Target, a YcfA-like protein from Bacillota: MGKFEKLLKRFNQHPVPLDISYQEAARLLLVIGCSMRKRSGSHRVFTYLGYSKLIVLMENENLRPYQVQDIKDLLKYIGIKAR

Starting nanobody, numbered sequentially rather than by an antibody scheme: QVQLVESGGGLVQAGGSLRLSCAVSGRTSDIFAAGWFRQAPGKEREFVATILISIGYTLYADSVKGRFTISRDTAKNMVFLQMNSLKIEDTALYYCAVRKYPGGPITESEDAYDYWGQGTQVTVSS

Folding the sequences together gives this model.
Amino acid sequence: MGKFEKLLKRFNQHPVPLDISYQEAARLLLVIGCSMRKRSGSHRVFTYLGYSKLIVLMENENLRPYQVQDIKDLLKYIGIKAR
Amino acid sequence: QVQLVESGGGLVQAGGSLRLSCAVSGRTSDIFAAGWFRQAPGKEREFVATILISIGYTLYADSVKGRFTISRDTAKNMVFLQMNSLKIEDTALYYCAVRKYPGGPITESEDAYDYWGQGTQVTVSS
Repeated sequence: MGKFEKLLKRFNQHPVPLDISYQEAARLLLVIGCSMRKRSGSHRVFTYLGYSKLIVLMENENLRPYQVQDIKDLLKYIGIKAR
Repeated sequence: QVQLVESGGGLVQAGGSLRLSCAVSGRTSDIFAAGWFRQAPGKEREFVATILISIGYTLYADSVKGRFTISRDTAKNMVFLQMNSLKIEDTALYYCAVRKYPGGPITESEDAYDYWGQGTQVTVSS
């Protein structure tokens, strides 16, 4: 099982995981085709062509539950399912 | 500026197996996804399988799940379709296709694919 497959499964855990790092999430977003822009402070904004919502993560912080959900919503739009 | 050449098609009995290969050449460094489509005589071309090159994520048509496996070898710029437990209804011309750029959903729609091969014939006999 590959590194990204394991990460995708973590996104679907119940209860929502609190231990997904910025580095793991950002890497996933970039390799599935997101663009990233730096904003003020530690804000990192990810966009995906054709998707209307921005995903905002904080560098060097684990993802909060709403950020996990934001990424799950993008994955659903793209059609990437956890297995 | 991507060229695709399929191979590995042929005649096989029902229940048998075939492995299709797709050689990808040209500007290959930024390919987002690769897929297989098929067209039976008198039918529209239909989705079979796709793989996201960067992460290896796969998606299959319901009709082939559990029987077909898409894979890639990024070092050799090859995409494969292992077809097991073949059925007569799998008879078709099989096309390899490539999508260069991300954006929008990973769809079963052929419109999302930018480059196409000429196809390789698979014929399954009873």

The site comprised the target's helical residues F4, V31, I32, Y77 and I78 and its loop residues G33, Y48, L49, G79, I80, K81 and R83. The binder's CDR2 lay over F4, V31 and the C-terminal loop, while CDR3 reached G33, Y48, L49, Y77 and I78. All structures and binding effects described here were predicted computationally, not measured.

The first trial made the edit P102L in CDR3, where the proline rested against target G33. The variant ranked lower than the start. Leucine only grazed target G33 and L49, and binder G103 lost its backbone hydrogen bond to target Y48, suggesting that proline had helped shape the loop.

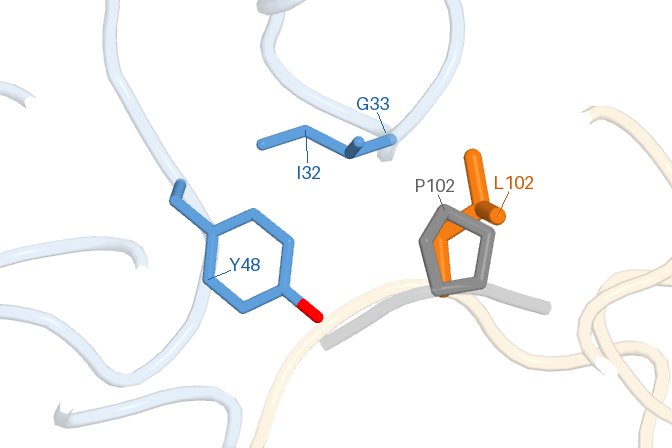
P102L beside target I32, G33 and Y48, with the old side chain gray, the new one orange and target residues blue. Dashes in these pictures mark polar contacts in a single prediction; the discussion ignores those that don't recur across predictions.

T58L+I106W changed a threonine whose backbone hydrogen-bonded to target R83 and an isoleucine that met target I78 through both packing and a backbone hydrogen bond. The pair was predicted to bind far worse, and the binder could not be placed reliably. Tryptophan may have been too bulky, but neither edit was tested alone.

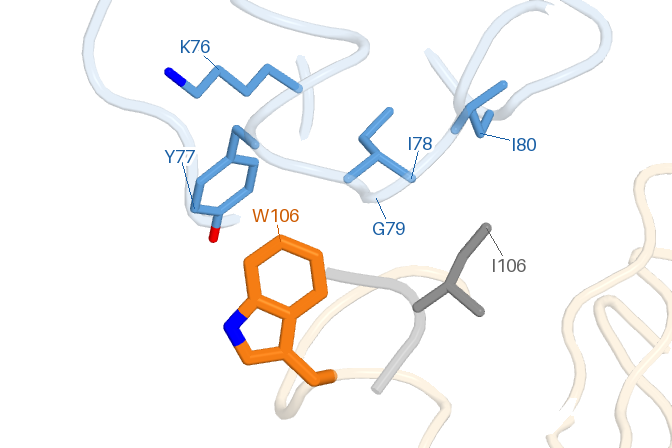
I106W, laid onto the earlier pose, near target Y77, I78 and I80.

P102G+G103P moved the proline one place along CDR3, altering the residues that touched target G33 and hydrogen-bonded to target Y48. The modelled interaction got weaker. P103 lay against target L49, but the binder shifted and its G104 lost the hydrogen bonds to target Y48 and L49. Exchanging rigid and flexible residues probably reshaped the turn.

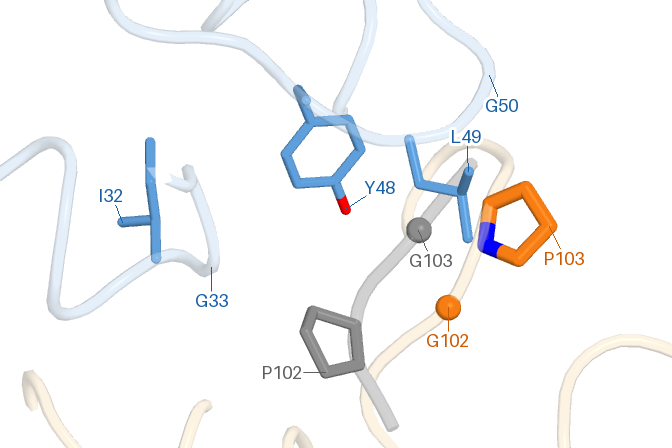
P102G+G103P near target G33, Y48 and L49.

A33L+I55V combined a CDR1 position lacking steady target contact with a CDR2 isoleucine seated on target F4 and V31. This design ranked higher and became the incumbent. Valine kept the same hydrophobic partners, while L33 remained off the interface. The smaller side chain may have fitted more easily, though this trial could not apportion the gain.

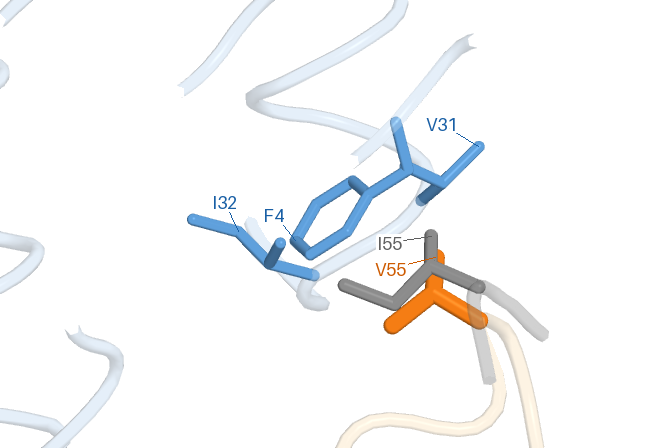
I55V beside target F4, V31 and I32.

Next, I31V shortened a CDR1 residue that had no lasting contact with the target. Predicted binding was essentially unchanged, and the edit was not kept. Valine also made no steady contact, consistent with a position outside the interface.

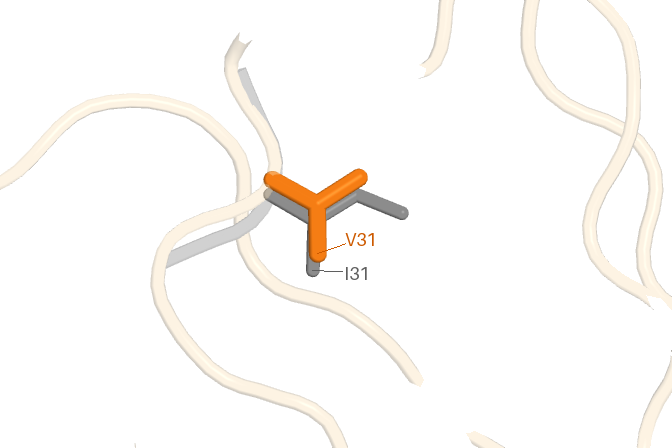
I31V, with no target residue close enough to be drawn.

V55G+Y57L replaced the valine over target F4 and V31 and a tyrosine that lay against target I80 and R83 while hydrogen-bonding to the backbone of G79 and K81. The modelled interface deteriorated sharply, leaving no dependable arrangement of the chains. Removing both hydrophobic surface and the tyrosine hydroxyl plausibly loosened CDR2.

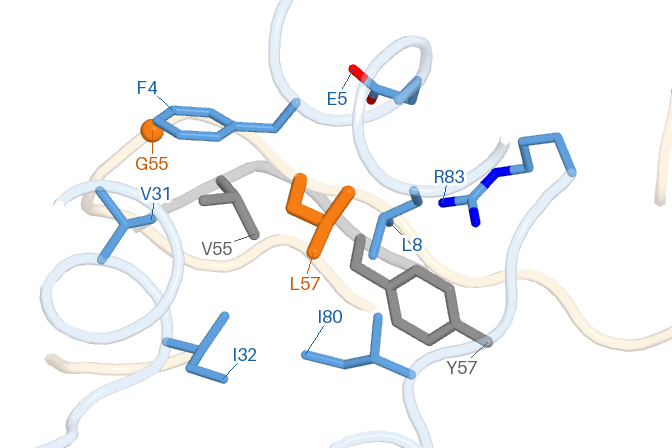
V55G+Y57L near target F4, V31, I80 and R83.

In CDR1, F32L replaced a ring that only brushed target I32 and Y48. The design ranked far lower. Leucine settled against target I32 and G33, but the binder moved: its P105 and I106 lost their packing with target I78, and Y57 with target R83. Bringing the shorter side chain into contact may have displaced the other loops.

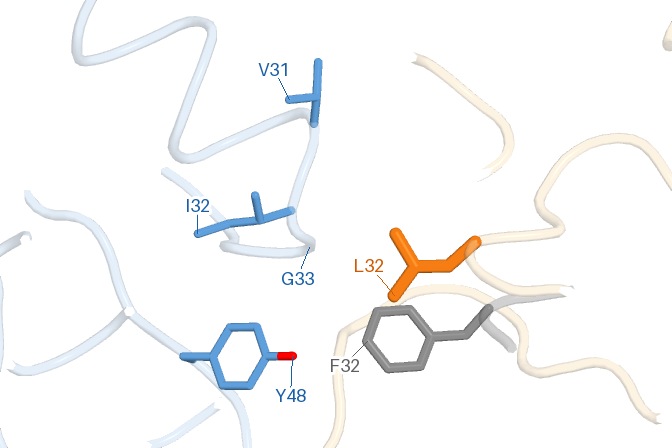
F32L beside target I32, G33 and Y48.

F32Y added a hydroxyl to the same ring at the edge of target I32 and Y48. The modelled interaction got stronger, and the edit was carried forward. Tyrosine hydrogen-bonded to the backbone of target I32 and to target Y48. It probably succeeded by preserving the aromatic shape while engaging polar groups that phenylalanine could not.

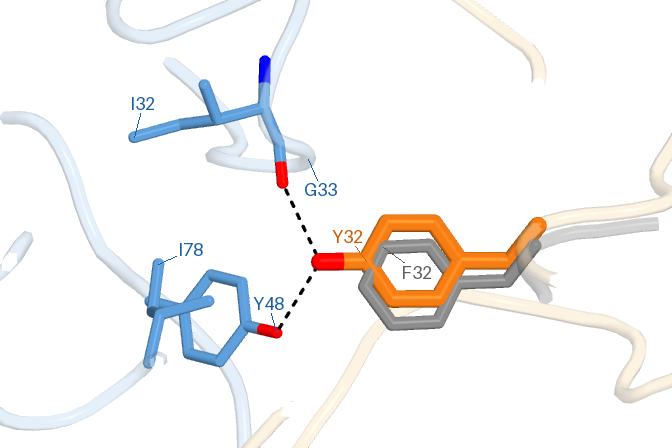
F32Y near target I32, G33, Y48 and I78.

V55I+I106F enlarged two hydrophobic residues, the first touching target F4 and V31, the second target I78 and I80. The variant was predicted to bind much worse. Both positions kept their partners, although binder Y57 lost a contact with target F4. Crowding was possible, but the contacts did not explain so large a decline.

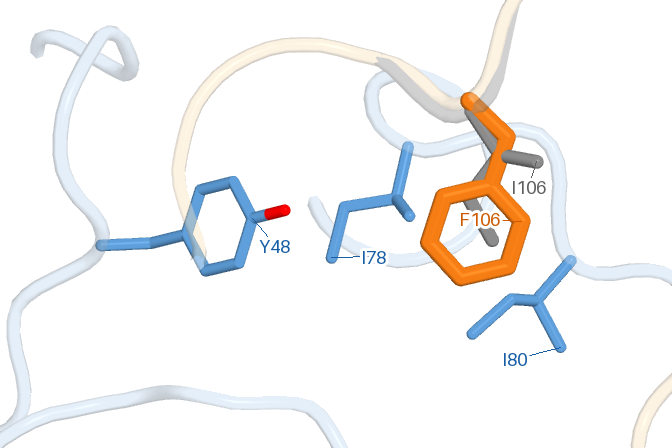
I106F beside target Y48, I78 and I80.

Y57V+P102S changed the proline at target G33 and the tyrosine that spanned target F4, I80 and R83 and bonded to the nearby backbone. It ranked far below the incumbent. Serine gained a hydrogen bond to the G33 backbone, but valine reached only I80, and binder T58 lost its bond to R83. Losing the tyrosine likely outweighed anything serine offered.

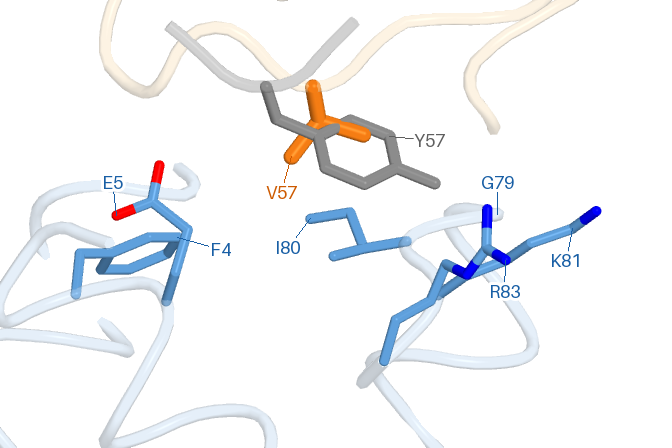
Y57V near target F4, G79, I80, K81 and R83.

G103S+S109G altered a glycine whose backbone hydrogen-bonded to target Y48 and a serine without steady target contact. The modelled interface improved, making this the incumbent. S103 leaned on target L49 in place of that bond, while G109 found no steady partner. Binder Y32, P102 and I106 gained packing with target I32, Y48 and G79, respectively, although Y57 lost its bond to G79 and I106 its contact with I80. Better overall seating may have been responsible, through either edit.

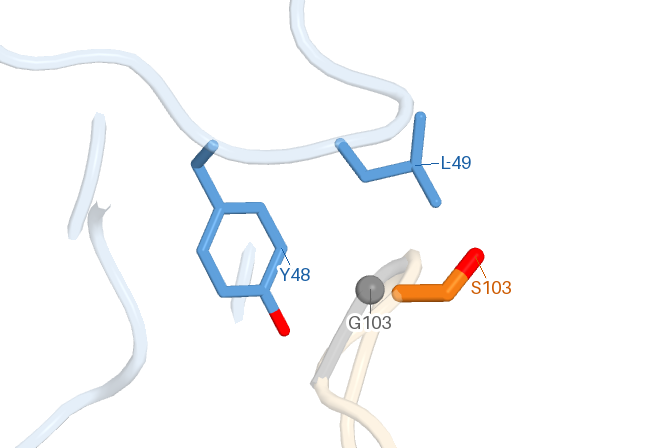
G103S beside target Y48 and L49.

L52I+S103L involved a leucine that skimmed target V31, I32 and I80, and the new serine at target L49. The combination ranked lower. I52 rested on target I80 and L103 stayed against L49, so the contacts offered no clear cause.

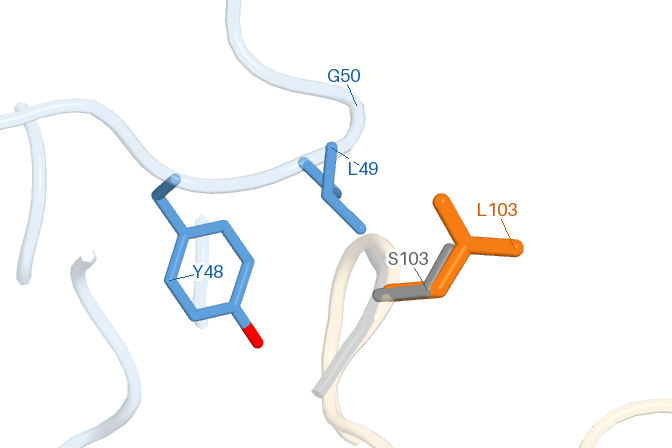
S103L near target Y48, L49 and G50.

V55I alone restored the starting residue where valine met target F4 and V31. The modelled interaction weakened. Isoleucine touched the same residues, but binder Y57 again lost target F4, while regaining its bond to target G79. The extra carbon apparently disturbed the neighboring tyrosine, which supported a role for valine in the earlier A33L+I55V gain.

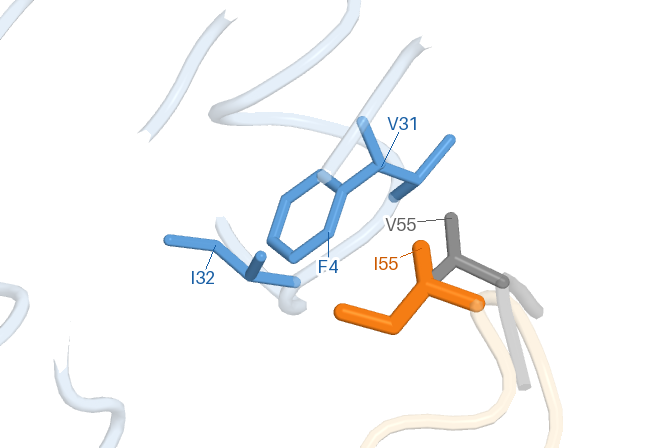
V55I beside target F4, V31 and I32.

G104R put a long, charged side chain on a residue whose backbone hydrogen-bonded to target Y48 and L49. This variant was predicted to bind far worse. The bonds persisted, leaving the drop unexplained by contacts; the turn may have needed glycine's small size or conformational freedom.

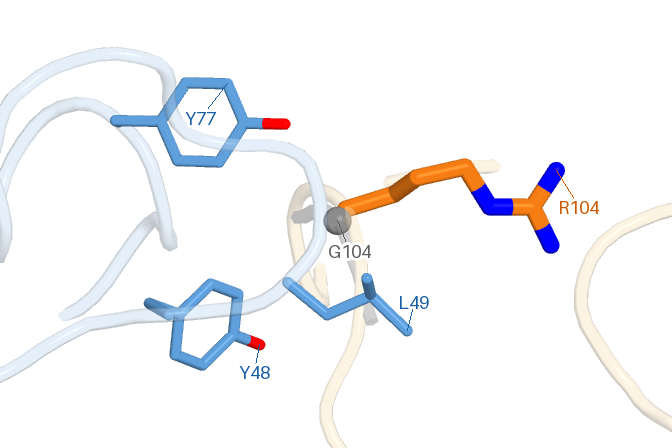
G104R near target Y48, L49 and Y77.

V55S+Y57M revisited the valine on target F4 and V31 and the tyrosine, which now touched target F4 and I80 and bonded to the K81 backbone. The design ranked much lower, and its position on the target became uncertain. A polar serine and a flexible methionine probably covered this hydrophobic patch poorly.

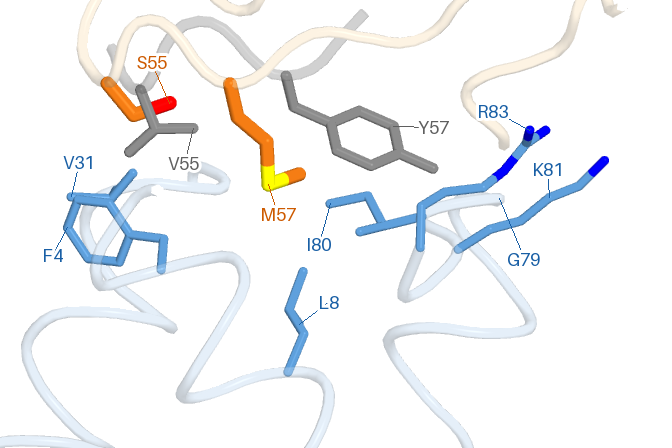
V55S+Y57M near target F4, V31, I80 and K81.

Y57D changed only the tyrosine linking target F4, I80 and K81. The modelled interaction became far weaker, with no reliable binding geometry. Aspartate presumably fell short of the K81 backbone and put a charge where the ring had covered nonpolar side chains.

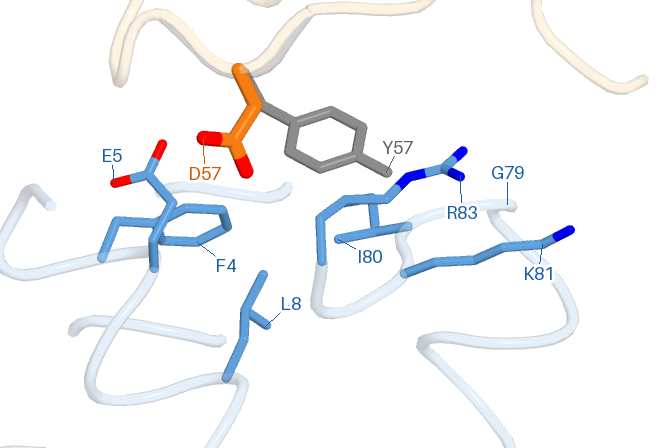
Y57D, laid onto the earlier pose, near target F4, I80 and K81.

S54L+Y57H replaced that tyrosine again, along with a serine that touched target V31 and hydrogen-bonded to its backbone. The modelled interface deteriorated severely, and no trustworthy placement emerged. Leucine lacked the serine hydroxyl and histidine the tyrosine's reach, so either could have contributed.

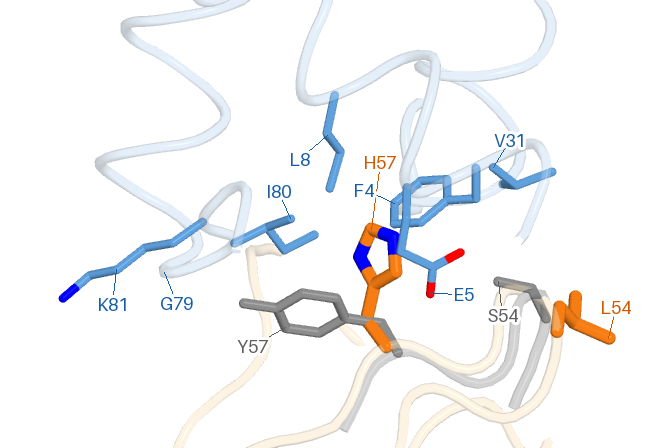
S54L+Y57H, laid onto the earlier pose, near target F4, V31, I80 and K81.

Y32I+S103R exchanged the tyrosine bonded to target I32 and Y48 and the serine beside target L49. The result ranked far lower. Arginine still lay against L49, whereas the new isoleucine made no steady target contact. Loss of the ring and its hydroxyl was the likelier cause, given the single edits at that position.

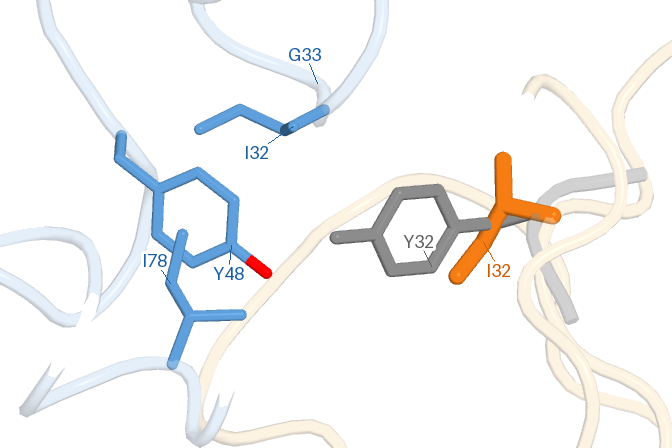
Y32I near target I32, G33, Y48 and I78.

Y32F+I106F removed the hydroxyl bonded to target I32 and Y48 and enlarged the residue against target I78 and G79. The variant was predicted to bind worse. Binder F32 touched target I32 and G33 without hydrogen bonds, F106 reached target I32, I78 and I80, and binder S54 lost its bond to target V31. Broader packing seemingly failed to repay the lost polar contacts.

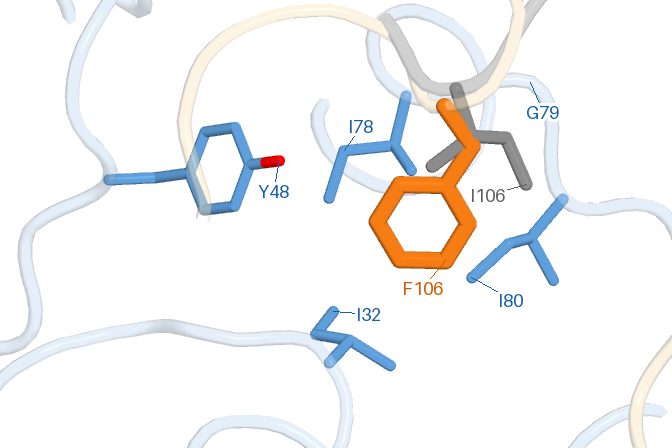
I106F beside target I32, I78, G79 and I80.

The best design carried F32Y+A33L+I55V+G103S+S109G. It ranked far higher than the start, and its interface was predicted with confidence.

Final sequence: QVQLVESGGGLVQAGGSLRLSCAVSGRTSDIYLAGWFRQAPGKEREFVATILISVGYTLYADSVKGRFTISRDTAKNMVFLQMNSLKIEDTALYYCAVRKYPSGPITEGEDAYDYWGQGTQVTVSS

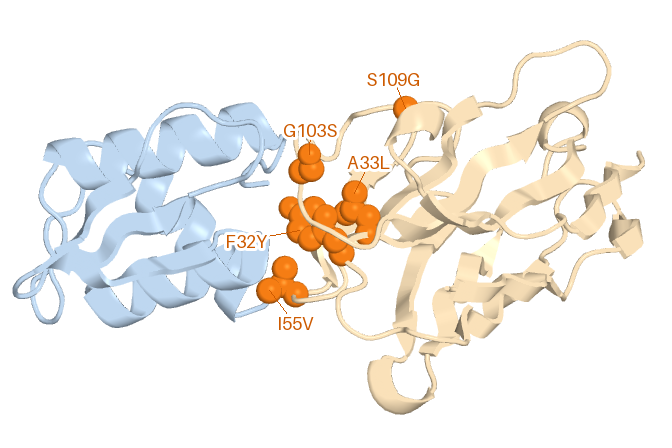
The final complex, with the target pale blue, the binder pale orange and side chains that differ from the start as orange spheres.

The predictions favored a binder that covered the target's hydrophobic side chains while hydrogen-bonding to its exposed backbone. Tyrosine was preferred at binder position 32, bridging target I32 and Y48, and at 57, spanning target F4, I80 and K81. Valine suited position 55 better than isoleucine, alongside S54 bonded to target V31. In CDR3, the favored arrangement placed P102 against target G33 and Y48, a small serine at 103 against L49, and glycine at 104, with P105 on target Y77 and I106 pairing its backbone with target I78.

The predictions argued most directly against replacing Y57, placing an aliphatic residue at 32, or introducing leucine at 102 or arginine at 104. Aromatic residues at 106 and long side chains at 103 were also disfavored, although only in combined edits. Across the interface, they favored compact side chains around two well-placed tyrosines over added bulk.